# Substitutions in a minibinder against a Streptomyces isomerase-family protein

## The starting design

The starting design is a helical minibinder of 69 residues, set against a muconolactone Delta-isomerase family protein from Streptomyces. Nothing here is measured in a lab: both the structures and the effects of substitutions are computed predictions.

Target sequence: MDYDNRRSPRRCSPPPSTSASPPASRSWRASPLQSTLRRDGWREYFVEFVLGDAGGLAPDQLADKWQQEAVAAGNAASAGLLRRLWLRPDGLPALGGWQATDRETLDRALEGLPMAPWLMRPVTHLDPHPSDPVEQAFAV

Starting binder sequence: GLSPNERLILLWRLGNRIQREFQTRPLDDAIEASRRLIEESGLTDDEKRAAYRVLRNLAPEKEARLAAQ

Computed backbone of the complex, before any changes:
Amino acid sequence: MDYDNRRSPRRCSPPPSTSASPPASRSWRASPLQSTLRRDGWREYFVEFVLGDAGGLAPDQLADKWQQEAVAAGNAASAGLLRRLWLRPDGLPALGGWQATDRETLDRALEGLPMAPWLMRPVTHLDPHPSDPVEQAFAV
Amino acid sequence: GLSPNERLILLWRLGNRIQREFQTRPLDDAIEASRRLIEESGLTDDEKRAAYRVLRNLAPEKEARLAAQ
């Protein structure tokens, strides 16, 4: 998933109504993923996706997994679980800002991702910072 | 000299860059730019085939014609 997923802070999450066309459609640039505003009562998690032992993953399998992972990220965002997705410059597959009702729910979602067998995924539970401008906008 | 993990990372990054071409360019330009990225990549034949599969999934009808040439 590319990081061209910019946000508008004041938008509520729209339903996942238009994962319509995979071509570079307006849905990608419209940052439909601002629909993944923080959900009241949900916990936030920073997830690092670190390539583990990739032995046995052939290039053609990687191409399939790459596509499947992109689709899975979109689905997670539409379900409200994935808020942000970033790439590291130094080559790890991704970093993600996630939310879920609890850690068990998050773990099930992460275990379902296509690349899960080849990734280590350290998880850090985060609390909102009171000086976070996004938190201050919601507190008003 | 790259390790297997390093080669997979390079291929993964190439896929991400191909996707970006489709997000930032008209379709035919994105296909042409992506084809050049793959051909100029220095990847092995197997890795290039994998990269062309990524391209096909993003623009299947036009990529299929390019691959058949």

The binder meets the target with its first and third helices. On helix 1, L8, I9, L11 and W12 cover a nonpolar patch that includes target L51, A54, P59 and L62. N5 and R13 hydrogen-bond to the backbone of target loops, and N16 to target W66. Helix 3 follows a target helix: binder E47 and A50 rest on target P59, binder R53 forms a salt bridge with target D64, and binder V54 and N57 reach target A63, W66 and Q67.

Each variant is made from, and compared with, the best design so far, called the parent sequence.

## N5→F/Q23→Y/A50→V

As far as predicted binding goes, this variant is detrimental. It cannot be placed reliably on the target, so only the old contacts offer clues. Phenylalanine cannot make the side-chain hydrogen bond from binder N5 to the backbone of target G52, and valine adds bulk beside target P59. Binder Q23 has no consistent contact to lose.

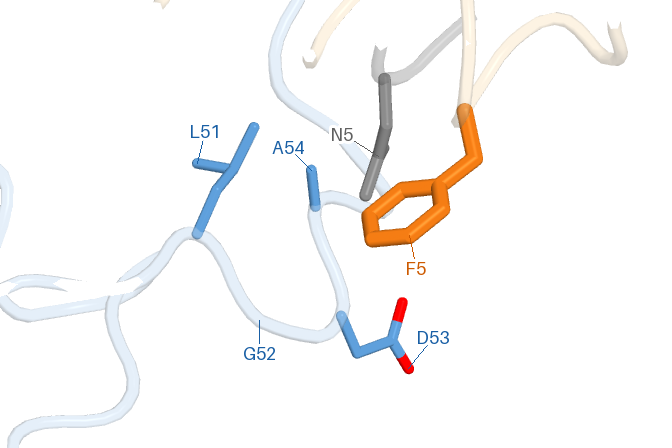
N5→F near target L51, G52, D53 and A54, with the old side chain gray, the new one orange and the target's residues blue. Here and below, any dashes link polar atoms that lie close in one sampled model; only those that persist from model to model count as bonds in the text.

## R13→K/N16→S/R53→N

These changes are predicted to hurt binding. Three binder side chains shorten, and their polar links go: from position 13 to the backbone of target P89, from 16 to target W66, and from 53 to the target's D60 backbone and D64. A new salt bridge between binder R49 and target D60 apparently does not compensate.

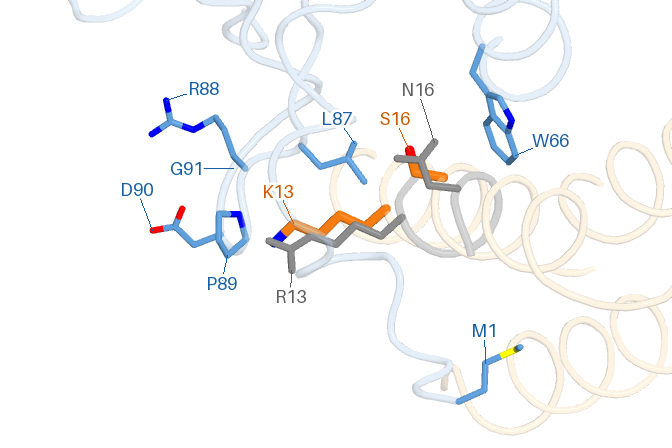
R13→K and N16→S with target W66, L87, P89 and D90.

## A50→W

The prediction for A50→W is strongly affinity-reducing, and no dependable bound arrangement emerges. In the parent sequence, this alanine's methyl group lies against target P59. The likely explanation is that an indole ring has no room where the two helices approach so closely.

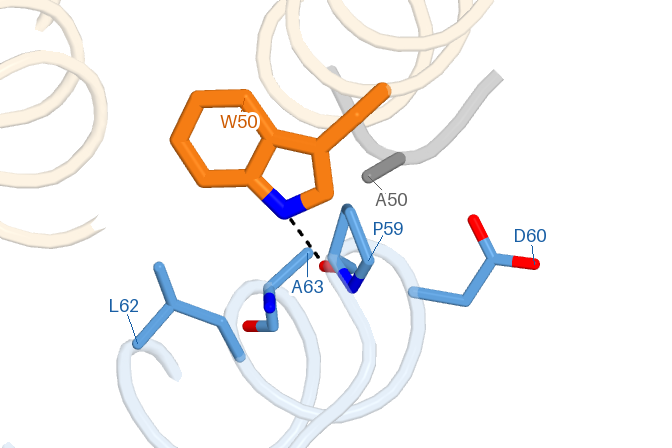
A50→W beside target P59, D60, L62 and A63.

## G15→V

Introducing G15→V is expected to raise binding to the target. Glycine, on helix 1, only grazes target W66, whereas valine lies against it. The binder shifts, and its W12 loses contact with target E69. Covering an aromatic ring with a nonpolar side chain plausibly explains the gain, and removing a flexible glycine may also steady the helix. This variant becomes the parent sequence.

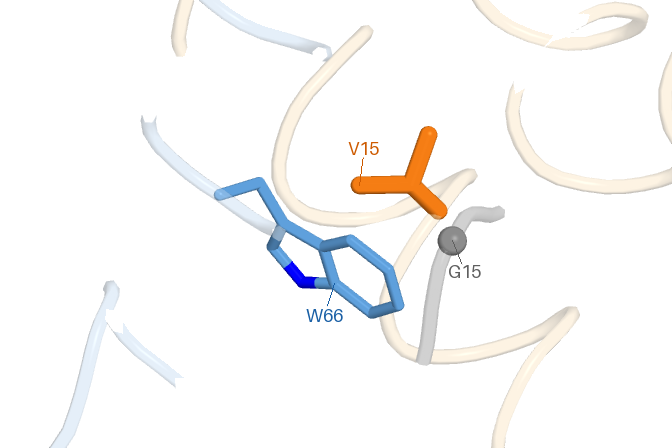
G15→V next to target W66.

## R13→L/N16→Q/A50→R

For predicted binding, this combination is severely detrimental, leaving no credible complex. Leucine cannot reproduce the hydrogen bond that binder R13 now makes to the backbone of target D90, and glutamine may misplace the amide that binder N16 offers target W66. Arginine also brings bulk to position 50, where tryptophan fared badly. Any of these could contribute.

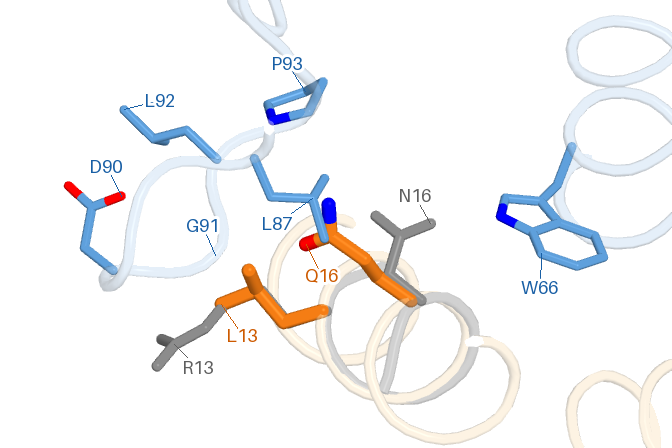
N16→Q and R13→L laid onto the parent's pose, with target W66, L87, D90 and G91.

## R13→P/Q19→E/D46→R

These changes hurt modelled binding badly, and the binder's position becomes uncertain. Proline removes the arginine that meets target D90 and G91, and it lacks the backbone NH needed within a helix. Binder position 19 also gains a negative charge beside target W66, while position 46 reverses its charge near target P59. Proline is a natural suspect, but it is not tested alone.

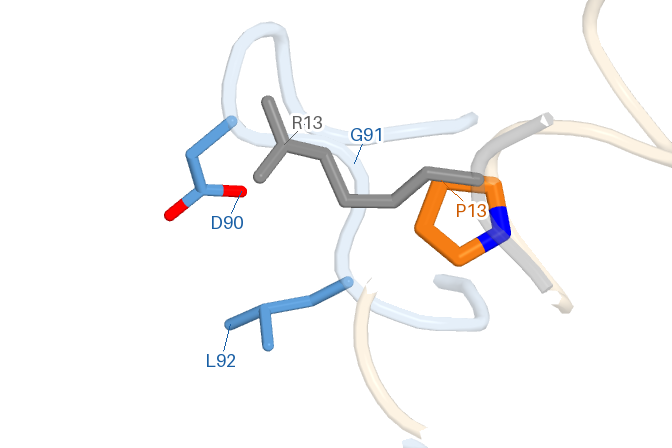
R13→P laid onto the parent's pose, with target D90, G91 and L92.

## L11→A/E47→K/A50→S

This variant is predicted to be affinity-reducing. Binder S50 gains hydrogen bonds to target D60, and binder K47 reaches target A58 as well as P59. However, alanine at position 11 no longer reaches target L62. The binder shifts, its N16 leaves target W66 and L87, and its N5 loses a hydrogen bond to the backbone of target A54. The gains on helix 3 seem not to repay the losses on helix 1.

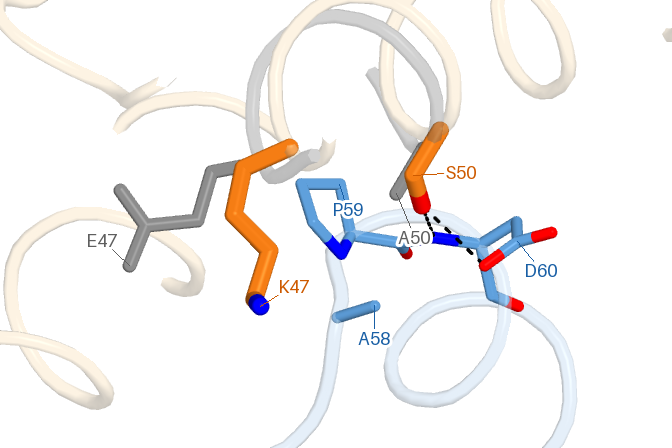
A50→S and E47→K with target A58, P59 and D60, the old binder laid onto the new pose.

## L11→V

Introducing L11→V should lower binding, according to the prediction. The binder's leucine spans target P59 and L62, but valine keeps only L62. Both side chains are nonpolar, so this single substitution suggests that reach and shape matter here.

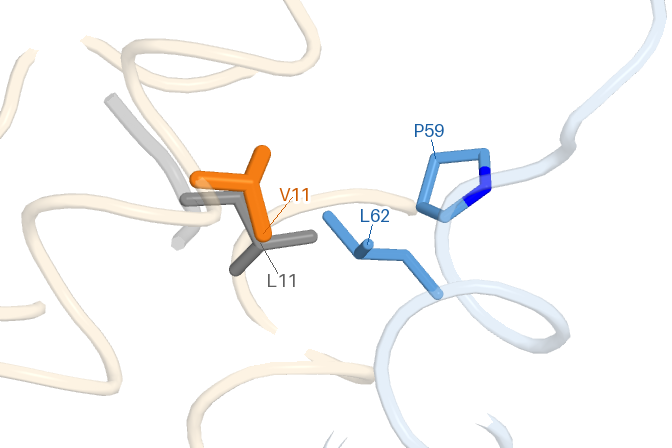
L11→V with target P59 and L62.

## L8→Y/L11→R/L58→D

Where computed binding is concerned, this set is highly detrimental, and it yields no trustworthy placement. Three binder leucines give up nonpolar contacts: L8 with target A54, L57 and L62, L11 with target P59 and L62, and L58 with target W66. A larger ring and two charges are probably hard to accommodate on these surfaces.

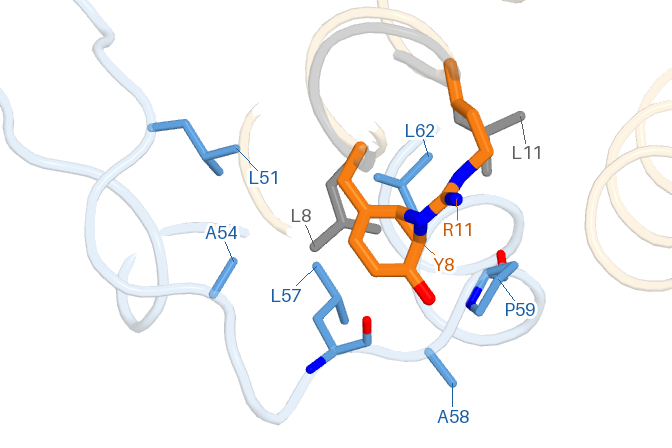
L8→Y and L11→R laid onto the parent's pose, with target A54, L57, P59 and L62.

## L8→A/W12→I

This pair of changes is predicted to help binding. Binder A8 only brushes the patch that leucine covered. At position 12, isoleucine keeps target L62 and exchanges target M115 for W66 and L92. The binder moves, bringing its A50 against target D60 and its V54 against target Q67, while its Q19 and V54 leave target W66. Smaller side chains may let helix 1 seat better, though neither substitution can be credited separately. Both pass into the parent sequence.

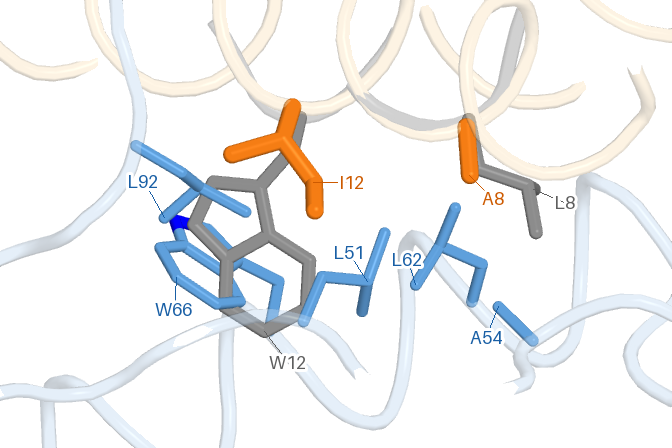
W12→I and L8→A with target L51, A54, L62, W66 and L92, the old binder laid onto the new pose.

## V15→L/N16→Y/P60→R

The computed verdict on this variant is affinity-enhancing. Binder L15 reaches target A63 as well as W66. Binder Y16 gives up asparagine's hydrogen bond but lies against both target W66 and L87. As the binder shifts, its P4, R13 and Q19 gain contact with target G55, L92 and W66 respectively, while its L11 leaves target L62 and its I12 leaves target W66.

Fuller coverage around the target's tryptophan is a plausible cause. Binder position 60 makes no consistent target contact before or after, though an indirect effect remains possible. All three substitutions are carried forward.

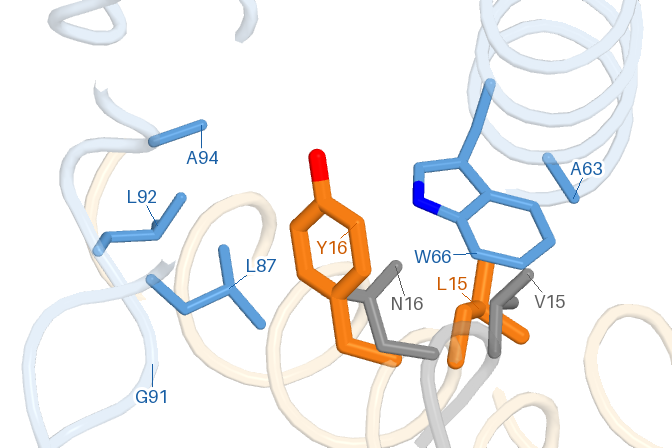
N16→Y and V15→L with target A63, W66 and L87.

## I12→L/D46→S/E47→L

Introducing these substitutions is expected to leave binding about the same. Binder L12 keeps target L51, L62 and L92 and adds W66. Position 46 stays marginal, and leucine at 47 meets target P59 as glutamate did, suggesting that neither acidic group is essential. The parent sequence is unchanged.

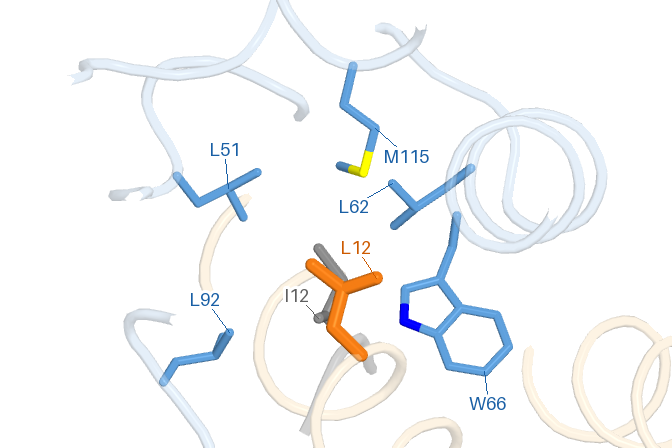
I12→L among target L51, L62, W66 and L92.

## E47→F/A50→L/V54→T

For modelled binding, this trio is strongly detrimental. Binder F47 and L50 keep their predecessors' partners, while position 54 moves from target Q67 to W66. The binder shifts, separating its I9 from target L51 and its L11 from target P59. Added bulk on helix 3 may lever helix 1 out of place.

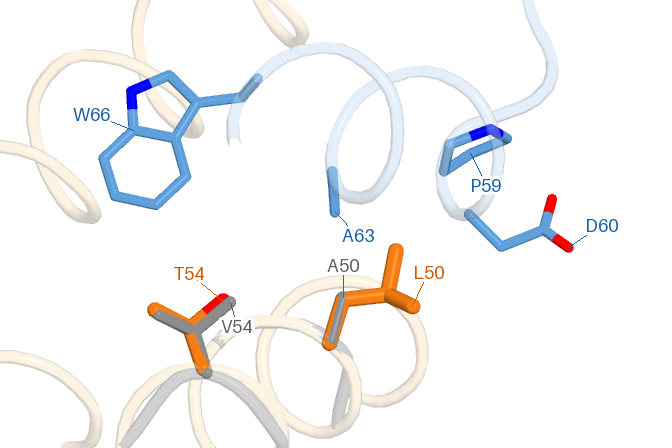
A50→L and V54→T with target P59, D60, A63 and W66, the old binder laid onto the new pose.

## I12→L/V54→N

These changes are expected to hurt binding. Binder L12 again adds target W66. Binder N54 replaces valine's nonpolar contact with a hydrogen bond to target Q67, but binder N57 loses its own bond to that residue, and binder I9 leaves target L51. Since I12→L appeared in a neutral variant, suspicion falls mainly on the asparagine.

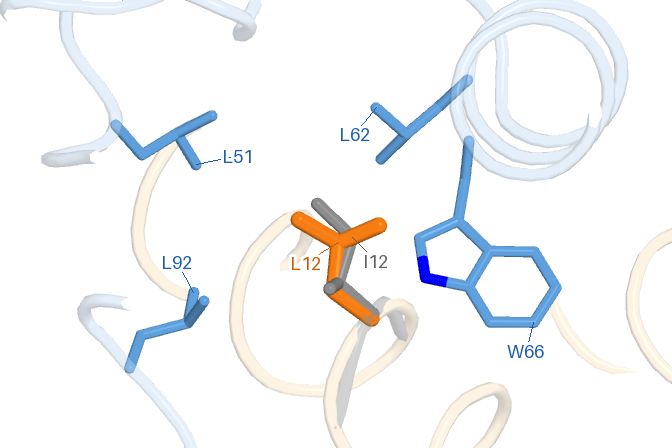
I12→L with target L51, L62, W66 and L92, the old binder laid onto the new pose.

## I9→F/L15→K

This pair is predicted to be sharply affinity-reducing. Binder F9 keeps target L92 but loses L51, and binder K15 keeps target W66 but loses A63. Binder Y16 gains a hydrogen bond to target W66, yet binder P4, R13 and Q19 all lose contacts. A rigid ring at 9 and a charge at 15 may each fit less well than the aliphatic side chains they replace.

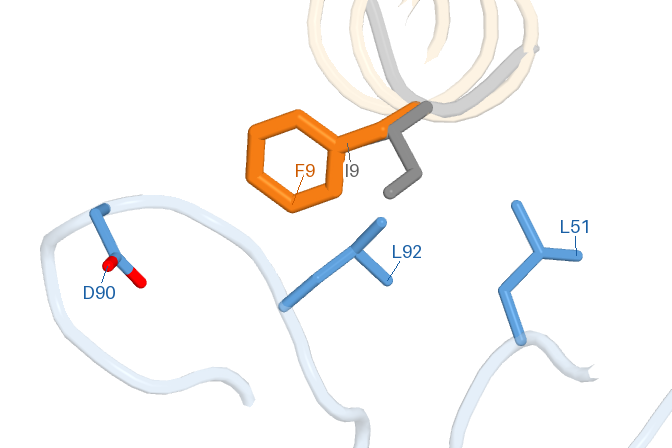
I9→F with target L51, D90 and L92.

## L11→I/L15→K/E47→L

Introducing this set is predicted to lower binding greatly. Binder I11 touches target L62 instead of P59, as valine did, and binder K15 again misses target A63. In the shifted complex, binder I9 and I12 both leave target L51. Binder L47 still meets target P59 and was tolerated earlier, so positions 11 and 15 are the likelier causes.

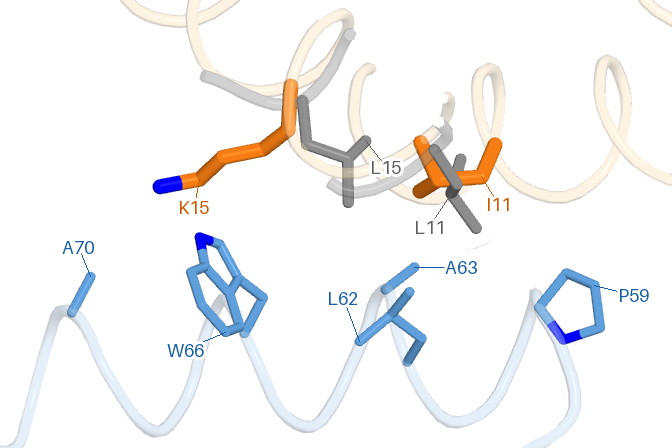
L15→K and L11→I with target P59, L62, A63 and W66.

## L15→D/V54→S

In terms of predicted binding, this pair is very detrimental. Binder D15 hardly reaches target W66, and binder S54 only skims target A63 and Q67. Binder Q19 also leaves target W66. Short polar side chains probably leave this face of the target helix poorly covered.

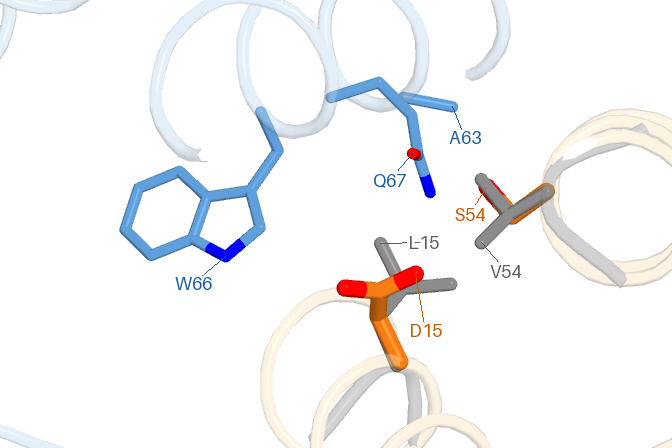
L15→D and V54→S with target A63, W66 and Q67, the old binder laid onto the new pose.

## R13→K/D46→A

These changes are roughly neutral for predicted binding. Binder K13 stays against target D90, G91 and L92, though without arginine's hydrogen bond and salt bridge, and position 46 remains at the fringe of target P59. Those polar bonds therefore seem dispensable in this setting. The parent sequence stands.

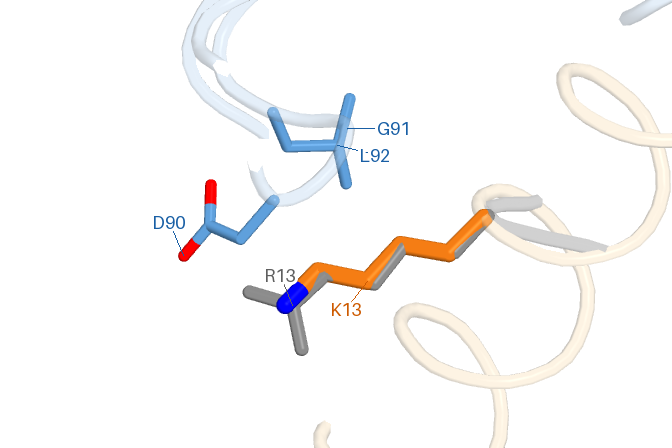
R13→K with target D90, G91 and L92.

## The resulting design

The best design carries L8→A/W12→I/G15→L/N16→Y/P60→R relative to the start. Its predicted binding is far better, and its interface is modelled with confidence.

Final binder sequence: GLSPNERAILLIRLLYRIQREFQTRPLDDAIEASRRLIEESGLTDDEKRAAYRVLRNLAREKEARLAAQ

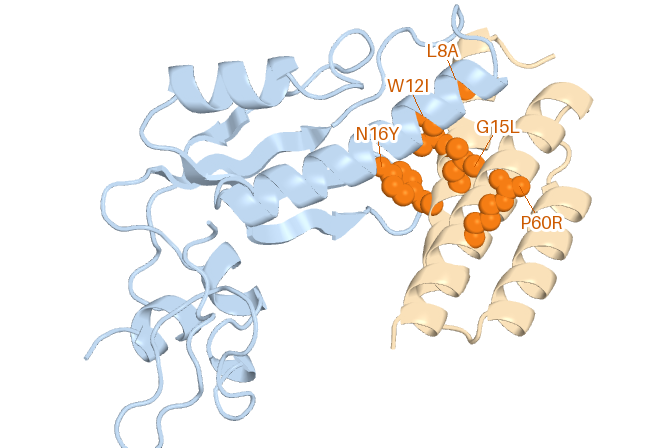
The whole final complex, with the target pale blue, the binder pale orange and the side chains that differ from the start as orange spheres.

## What this target wants from a binder

The predictions favor nonpolar coverage of target W66 and its neighbors. Binder position 15 gives the clearest evidence: valine alone improves on glycine, and leucine with tyrosine at 16 belongs to a further improvement. Every variant with a charge at 15 fares much worse.

Along the rest of helix 1, they favor fit over bulk: alanine at 8 paired with isoleucine or leucine at 12, isoleucine at 9 against target L51 and L92, and leucine at 11 against target P59. Arginine or lysine at 13 suits the target loop around D90, while proline there is best avoided.

On helix 3, they favor keeping alanine at 50 and valine at 54, with binder R53 and N57 bonding to target D64 and Q67. Positions 46 and 47 appear more tolerant. The main things to avoid are bulk at 50, polar replacements at 54, and new hydrogen bonds that come at the cost of helix 1's nonpolar contacts.